# Designing an antibody Fv against Cas2

Our target is the bacterial CRISPR-associated endoribonuclease Cas2: MFVIVTYDINEKRVDKVRRILRRYLSWVQNSVFEGEITIGKLEKCKKELQFVIVPEEDSIYFYIIENKNNYIKNVLGIEKDLDSYVY

Our starting binder is an antibody Fv: VH: QVQLQQSGAELVKPGASVKLSCTPSGFSVTKTFMQWVKQRPEQGLEWIGRINAQNGLAKYDPKFQGKATITADTSSNTAYLQLSSLTSEDTAVYYCASHLFDDDDDDEKTYWGQGTTVTVSS VL: DIEMTQSPSSLGVSVGEKVTMSCKSSQNLHNLFFIFGSLAWYQQKPGQSPKLLIYWTSYRASGVPDRFTGTGSGTDFTLTISSVKAEDLAVYYCQQEYNGRLTFGAGTKLELK

This is the structural model for those sequences.
Amino acid sequence: MFVIVTYDINEKRVDKVRRILRRYLSWVQNSVFEGEITIGKLEKCKKELQFVIVPEEDSIYFYIIENKNNYIKNVLGIEKDLDSYVY
Amino acid sequence: QVQLQQSGAELVKPGASVKLSCTPSGFSVTKTFMQWVKQRPEQGLEWIGRINAQNGLAKYDPKFQGKATITADTSSNTAYLQLSSLTSEDTAVYYCASHLFDDDDDDEKTYWGQGTTVTVSS
Amino acid sequence: DIEMTQSPSSLGVSVGEKVTMSCKSSQNLHNLFFIFGSLAWYQQKPGQSPKLLIYWTSYRASGVPDRFTGTGSGTDFTLTISSVKAEDLAVYYCQQEYNGRLTFGAGTKLELK
Repeated sequence: MFVIVTYDINEKRVDKVRRILRRYLSWVQNSVFEGEITIGKLEKCKKELQFVIVPEEDSIYFYIIENKNNYIKNVLGIEKDLDSYVY
Repeated sequence: QVQLQQSGAELVKPGASVKLSCTPSGFSVTKTFMQWVKQRPEQGLEWIGRINAQNGLAKYDPKFQGKATITADTSSNTAYLQLSSLTSEDTAVYYCASHLFDDDDDDEKTYWGQGTTVTVSS
Repeated sequence: DIEMTQSPSSLGVSVGEKVTMSCKSSQNLHNLFFIFGSLAWYQQKPGQSPKLLIYWTSYRASGVPDRFTGTGSGTDFTLTISSVKAEDLAVYYCQQEYNGRLTFGAGTKLELK
């Protein structure tokens, strides 16, 4: 599956959240990660994040796309080809 | 090898308080949530709450607000459940439990303590 | 708050029979934080701590025989034992997690006829 993760995390914890996300997904923008991931790896990622965040202060959104063929990404401005760096 | 070792049985009087302990071996209490579950004689499982020992934050089922206090001591690697103002309804086996995700495979692993029997007797 | 309703409360079976038991949630578990829901099944034999059988609705925990099968989605979940053995006599609990809170069903007791 393909997933896009966006987050708004307190500065005390944001570096931990980024470190976790970099192990599973590709960095796209300041608070945005994306990539192909298995269901098991995504659930593992979510459990790691759940332990780190403070729900009353932090939020993480997961946008799950089961069929990547239904996904179109258009870029205006600086383009990052993160698919070429995921290998 | 991972085990959760719980403190011994308690026989207590109504109105007293009791503090139960749970000490994991094979992992730190700061690695995952430490959880507490109540089971009254011949009845089902009731979740009491959990603690994140890294930040000290506990979460409770509303039914146990004011009855239960969950804490952890990282220096002794131990989680605690304190029960206050004991009544006969508090007579139960109390389990600690934790869920670990294995770093080397995708299996979720669950560990339960042996249970601590609390008997509230007038 | 999510309520978990298990049925039947008890079930009499013979060794070798196929058994099914039901767990229903008051809310759709598919739309919760975890993609497959956090629906788990536990086995508890007399005098023992609960043991995890099934997690994420259908994944068998390590060491659980393949005669145990979890299925379901949304609000309706089923645990199936394809051929009951004497060692399977226990109480079975379903359990869900949402926003860090756990809820157990009341259990289904499996007994010999």

The prefixes H: and L: mark heavy- and light-chain residues, numbered sequentially along each chain rather than by an antibody scheme. Unprefixed residues belong to the target.

The starting site centres on a Cas2 helix running from about Ile39 to Val52. An acidic CDR-H3 faces Lys41, Lys44 and Lys47, a hydrophobic CDR-L1 lies against Ile39, Glu43 and Lys46, and CDR-H1 and CDR-H2 meet Phe51.

All structures and outcomes here are computed predictions, and real binding may differ. We compare each mutant with the best design so far, which we call the reference.

## H:Phe101Lys + L:Phe36Tyr + L:Gly100Tyr

We begin in three loops. H:Phe101 in CDR-H3 rests against Lys44 and Lys47, L:Phe36 in CDR-L1 covers Ile39, and L:Gly100 in CDR-L3 just grazes Gln50.

Predicted binding is essentially unchanged, so we keep the starting design. H:Lys101 hydrogen-bonds to the Lys44 backbone, L:Tyr36 still covers Ile39, and L:Tyr100 engages Gln50 and Pro55. However, H:Asp106 loses its salt bridges to Lys41 and Lys44, so gains and losses may cancel.

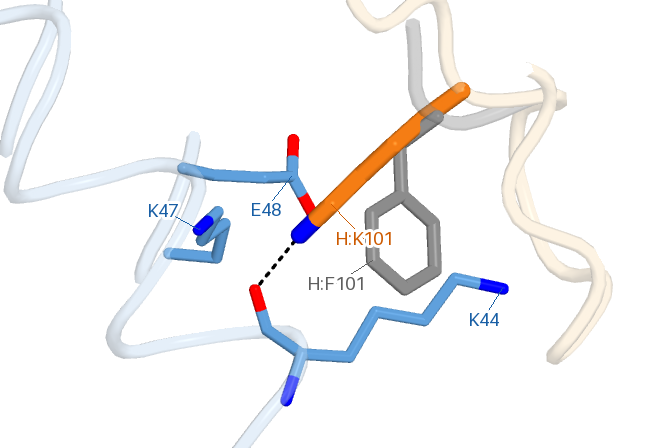
H:Phe101Lys near Lys44, Lys47 and Glu48, with the old side chain gray, the new one orange and target residues blue. The close-ups each come from a single predicted structure, whose polar contacts are dashed; the text counts only contacts that most of the models share.

## H:Thr32Ala + H:Gln54Glu + L:Gly100His

H:Thr32 in CDR-H1 brushes Phe51, H:Gln54 in CDR-H2 leans on it, and L:Gly100 hardly reaches Gln50.

Predicted binding is improved, and this mutant becomes the reference. The pose shifts: H:Glu54 forms salt bridges with Arg19 and Arg23 on another helix, while L:His100 hydrogen-bonds to the Lys47 backbone and lies against Gln50 and Phe51. H:Ala32 makes no lasting contact. Charge pairing and better filling are both plausible causes, but we cannot divide the credit.

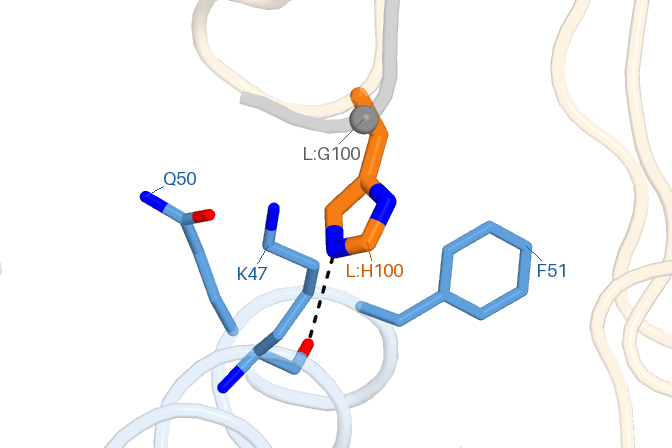
L:Gly100His beside Lys47, Gln50 and Phe51.

## H:Lys59Val

H:Lys59, in CDR-H2, lies along Phe51 and hydrogen-bonds to its backbone. Here it alone changes, to valine.

The substitution is predicted to be severely damaging, and no reliable pose emerges. Valine is short and has no side-chain donor, which suggests that lysine's reach and hydrogen bond matter here.

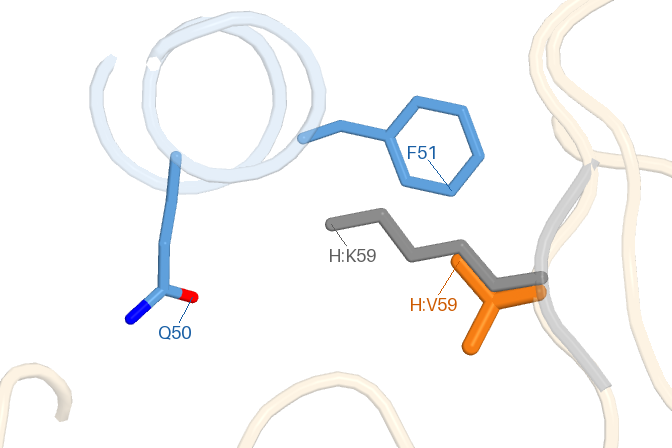
H:Lys59Val overlaid on the reference pose, near Gln50 and Phe51.

## H:Leu100Phe + H:Asp103Glu + L:Phe33Leu

In CDR-H3, H:Leu100 skims Lys44, while H:Asp103 pairs with that lysine and bonds to Lys41 through its backbone. In CDR-L1, L:Phe33 sits against Lys46 and Phe62, its backbone bonded to Lys46.

Predicted binding is sharply reduced, with no dependable placement of the antibody. The substitutions look conservative, but a longer acid could misplace a salt bridge, and leucine lacks a flat ring to lay against Phe62.

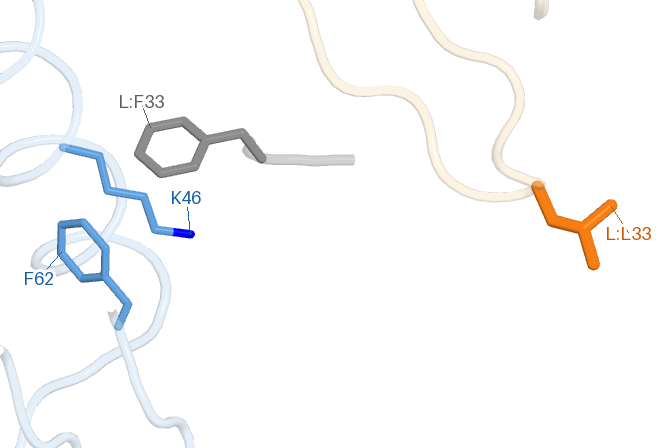
L:Phe33Leu overlaid on the reference pose, near Lys46 and Phe62.

## H:Ile51Thr + H:Asp104Ile + L:Glu97Ile

H:Ile51 in CDR-H2 has only a glancing contact with Phe51. The backbone of H:Asp104 bonds to Lys41, and L:Glu97 in CDR-L3 forms a salt bridge with Lys47.

This combination is predicted to be highly damaging, leaving the binding mode uncertain. Removing two acids that face a lysine-rich helix is a likely cause, though H:Thr51 could also disturb its loop.

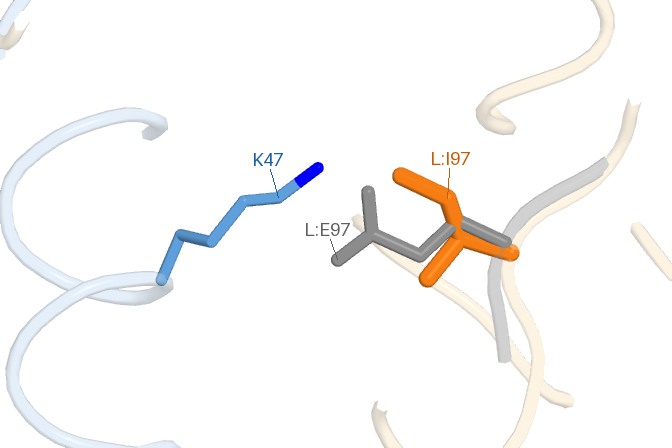
L:Glu97Ile overlaid on the reference pose, beside Lys47.

## H:Asp102Glu + L:Phe33Pro + L:Phe34Ile

H:Asp102 pairs with Arg23. L:Phe33 contacts Lys46 and Phe62, and its neighbour L:Phe34 spreads over Glu43, Lys46, Lys47 and Gln50.

Predicted binding is greatly reduced, and the complex has no convincing arrangement. CDR-L1 gives up two rings, and proline constrains a backbone that was bonded to the target. Either could matter, as could the longer acid.

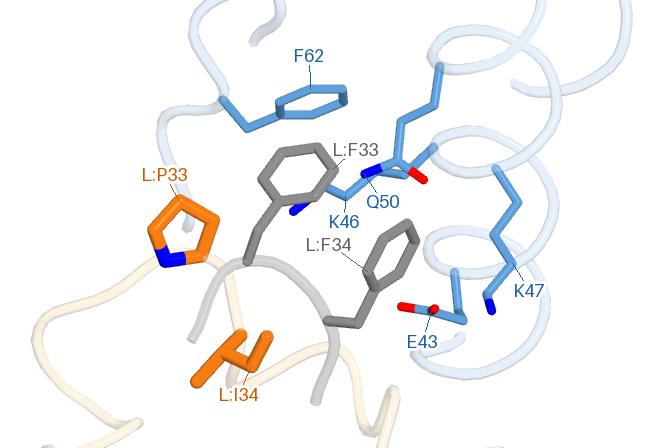
L:Phe34Ile and L:Phe33Pro with Glu43, Lys46, Lys47, Gln50 and Phe62.

## H:Phe33Ser + H:Asp107Ile + L:His100Val

H:Phe33 in CDR-H1 contacts Glu48 and Phe51. H:Asp107 bonds to Lys44 through its backbone, and L:His100 lies across Lys47, Gln50 and Phe51.

Together these substitutions are predicted to be very damaging, and no trustworthy pose results. Both rings bordered Phe51, so shrinking them probably leaves that residue poorly enclosed.

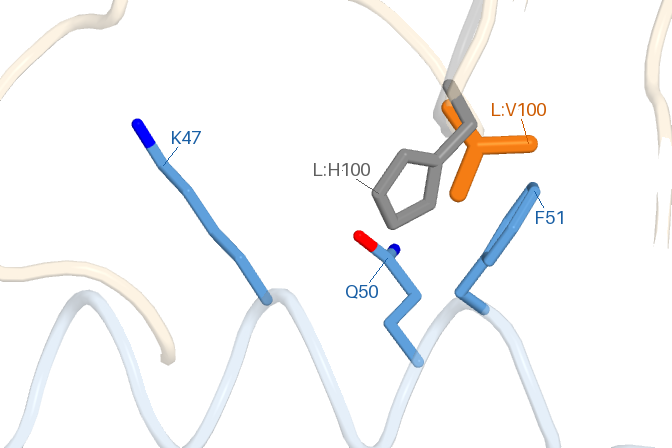
L:His100Val near Lys47, Gln50 and Phe51.

## H:Asn52Ser + H:Glu54Leu + H:Lys59Ile

These all sit in CDR-H2. H:Asn52 and H:Lys59 touch Phe51, the lysine also bonding to its backbone, while H:Glu54 pairs with Arg19 and Arg23.

Predicted binding is reduced, and the reference stays. In a shifted pose, H:Leu54 rests on Phe51, H:Ile59 has no stable contact, and H:Ser52 bonds to the Phe51 backbone. That bond might partly replace the lysine's, perhaps explaining a milder loss than with H:Lys59Val, but the salt bridges from position H:54 are gone.

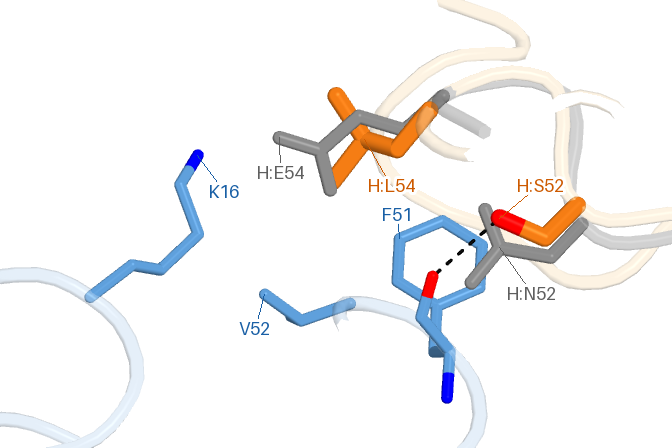
H:Glu54Leu and H:Asn52Ser near Lys16, Phe51 and Val52.

## H:Asn55Phe

H:Asn55, also in CDR-H2, touches only Lys16. We replace this small polar side chain with an aromatic one.

Predicted binding is greatly improved, giving us a new reference. H:Phe55 contacts Lys16, Arg19, Ile20 and Val52, spanning both helices. The ring probably buries the hydrophobic surface of Ile20 and Val52, flanked by the aliphatic stems of the basic residues. Because nothing else is substituted, the gain belongs to this change.

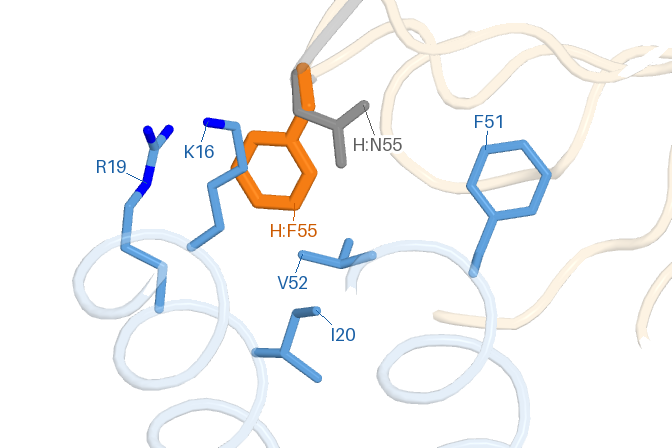
H:Asn55Phe among Lys16, Arg19, Ile20, Phe51 and Val52.

## H:His99Glu + H:Asp107Gly + L:Ile35Tyr

H:His99 in CDR-H3 has no consistent partner, and H:Asp107 bonds to Lys44 through its backbone. L:Ile35 in CDR-L1 touches Ile39, its backbone bonded to Glu43.

The set is predicted to be advantageous, and we carry it forward. H:Glu99 gains a salt bridge to Lys47, H:Gly107 keeps the backbone bond, and L:Tyr35 keeps its own while covering both Ile39 and Glu43. The new charge pair and broader ring may outweigh losses elsewhere, including the bridge from H:Glu54 to Arg23.

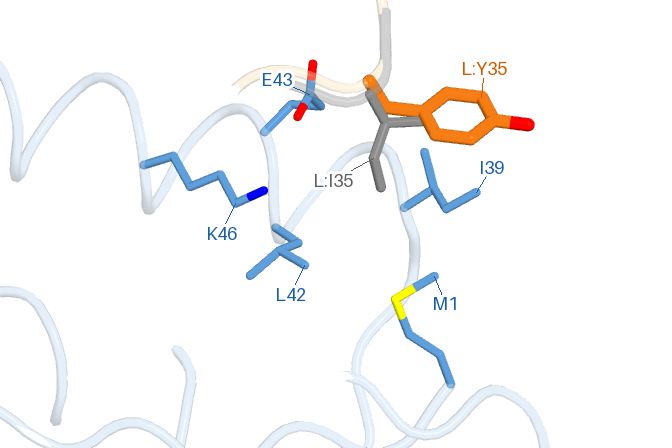
L:Ile35Tyr with Met1, Ile39, Leu42, Glu43 and Lys46.

## H:Phe55Glu + H:Asp106Gln + L:Phe33Asp

H:Phe55 occupies the patch around Ile20 and Val52, H:Asp106 hydrogen-bonds to Thr38, and L:Phe33 lies against Lys46 and Phe62.

Predicted binding is drastically reduced, and the antibody finds no well-defined pose. Acids might seem suited to the nearby lysines and arginine, but both rings covered nonpolar surface, where burying a charge is likely costly.

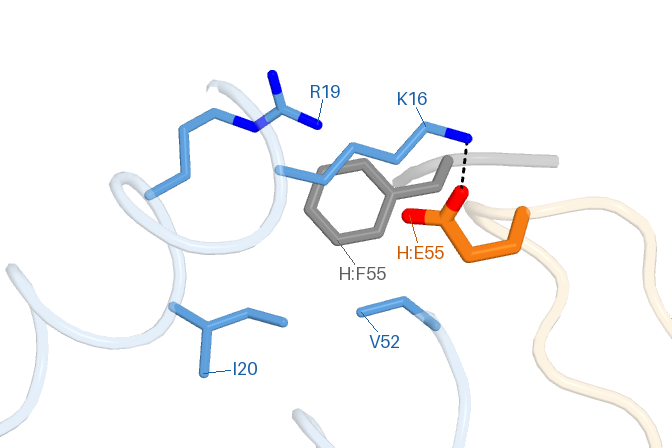
H:Phe55Glu near Lys16, Arg19, Ile20 and Val52.

## H:Leu100Phe + H:Phe101Asp + L:Glu97Gly

H:Leu100 skims Lys44. H:Phe101 now rests on Glu48, with a backbone bond to Tyr24, and L:Glu97 pairs with Lys47.

This mutant is predicted to be strongly damaging. H:Phe100 still only skims Lys44, H:Asp101 touches Lys44 in place of its former partners, and L:Gly97 loses contact. H:Asp102 and H:Asp103 also lose their salt bridges. Although new bridges form elsewhere, CDR-H3 seems less well seated.

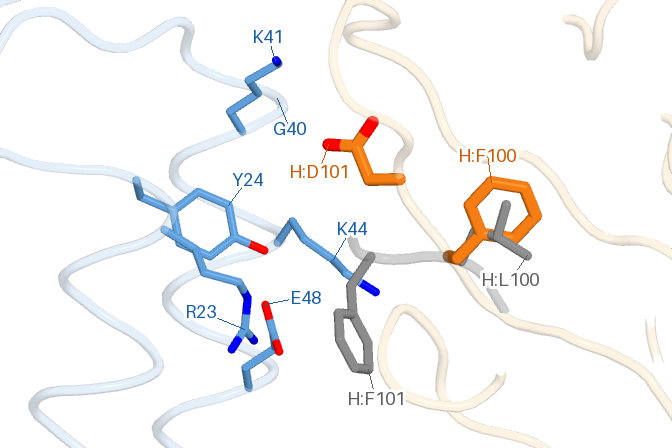
H:Phe101Asp and H:Leu100Phe with Arg23, Tyr24, Lys41, Lys44 and Glu48.

## H:Phe55Leu + H:Asp103Asn + L:Asn99Ser

H:Phe55 spans the two helices, H:Asp103 pairs with Lys44, and L:Asn99 in CDR-L3 brushes Gln50.

Here predicted binding is reduced by a wide margin. H:Leu55 keeps Lys16, Arg19 and Ile20 but misses Val52, H:Asn103 offers Lys44 only a neutral hydrogen bond, and L:Ser99 remains peripheral. Both the aromatic reach and the charge may matter.

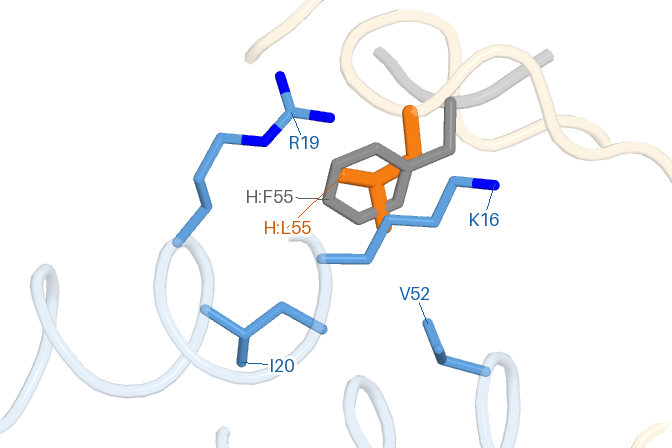
H:Phe55Leu near Lys16, Arg19, Ile20 and Val52.

## H:Phe33Val + H:Asn52Tyr + L:Phe34Asn

H:Phe33 contacts Lys47, Glu48 and Phe51, and H:Asn52 touches Phe51. L:Phe34 covers Glu43, Lys46, Lys47 and Gln50.

The result is a large reduction in predicted binding. H:Tyr52 gains hydrogen bonds to Arg23 and Glu48, but H:Val33 retains only Phe51, and L:Asn34 scarcely meets the helix. The added polar contacts apparently cannot repay the lost packing.

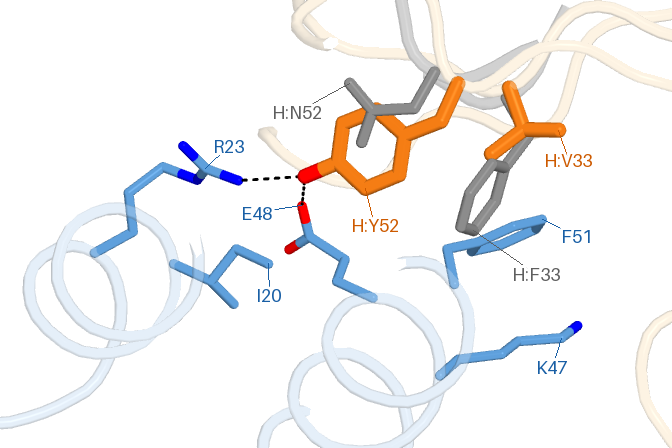
H:Asn52Tyr and H:Phe33Val with Ile20, Arg23, Lys47, Glu48 and Phe51.

## L:Phe36Trp

L:Phe36 lies over Ile39 and Glu43, its backbone bonded to Glu43. Tryptophan gives it a larger ring system.

The substitution is predicted to be tolerated, with no clear gain, so the reference stands. L:Trp36 keeps those contacts and adds Gly40. Together with the earlier tyrosine, this suggests that the position accepts various aromatics.

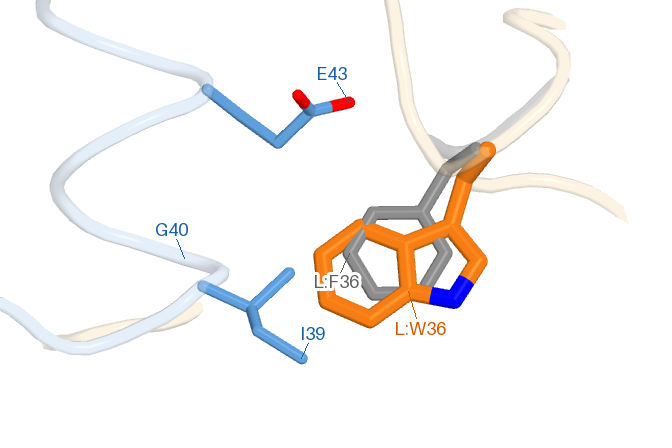
L:Phe36Trp beside Ile39, Gly40 and Glu43.

## H:Lys59Trp + H:Asp104Glu + L:Phe33Tyr

H:Lys59 bonds to the Phe51 backbone, H:Asp104 now just grazes Lys41, and L:Phe33 contacts Lys46 and Phe62.

Predicted binding is heavily reduced. H:Trp59 touches Phe51 without the hydrogen bond, H:Glu104 stays marginal, and L:Tyr33 loses Phe62 and hardly meets Lys46. The added hydroxyl may not fit, although the missing lysine could account for the loss by itself.

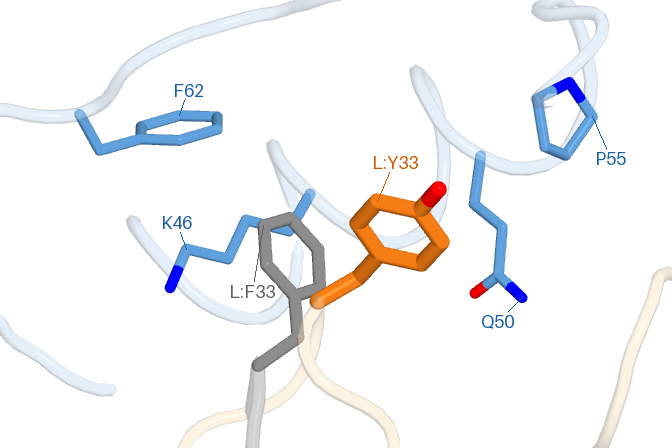
L:Phe33Tyr near Lys46, Gln50, Pro55 and Phe62.

## What this target wants from a binder

The best design carries H:Thr32Ala + H:Gln54Glu + H:Asn55Phe + H:His99Glu + H:Asp107Gly + L:Ile35Tyr + L:Gly100His. Its interface is modelled with confidence, and predicted binding is greatly improved over the start.

Its sequence is: VH: QVQLQQSGAELVKPGASVKLSCTPSGFSVTKAFMQWVKQRPEQGLEWIGRINAEFGLAKYDPKFQGKATITADTSSNTAYLQLSSLTSEDTAVYYCASELFDDDDDGEKTYWGQGTTVTVSS VL: DIEMTQSPSSLGVSVGEKVTMSCKSSQNLHNLFFYFGSLAWYQQKPGQSPKLLIYWTSYRASGVPDRFTGTGSGTDFTLTISSVKAEDLAVYYCQQEYNHRLTFGAGTKLELK

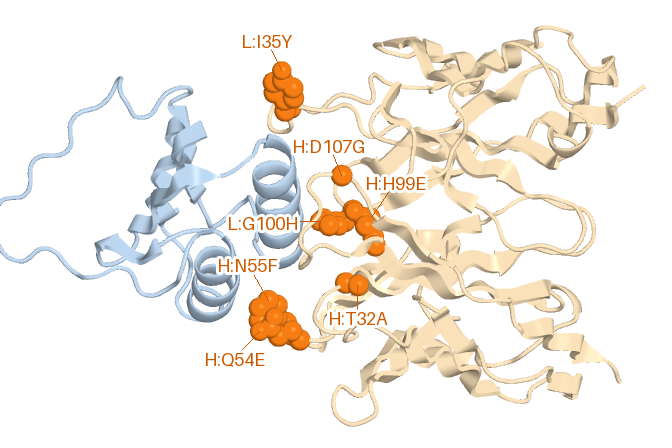
The final complex, with Cas2 pale blue, the Fv pale orange and side chains that differ from the start shown as orange spheres.

Most directly, the predictions favor phenylalanine at H:55, over Ile20 and Val52, and lysine at H:59, reaching the Phe51 backbone. Single substitutions support both.

The remaining preferences rest largely on combined changes. The predictions favor rings along the main helix: H:Phe33 and L:His100 around Phe51, H:Phe101 on Glu48, L:Phe33 against Lys46 and Phe62, L:Phe34 across the middle, and aromatics at L:35 and L:36 over Ile39, with some freedom at L:36. They also favor acids placed to pair with basic residues: H:Glu54 with Arg19, H:Asp102 with Arg23, H:Asp103 with Lys44, and H:Glu99 and L:Glu97 with Lys47.

They argue against shrinking those rings, replacing them with acids, or removing paired charges. Even conservative changes deserve caution at L:33, where every replacement appears in a mutant with much weaker predicted binding. This surface is rich in positive charge, but the best predictions come from pairing those charges while keeping the nonpolar surface between them covered.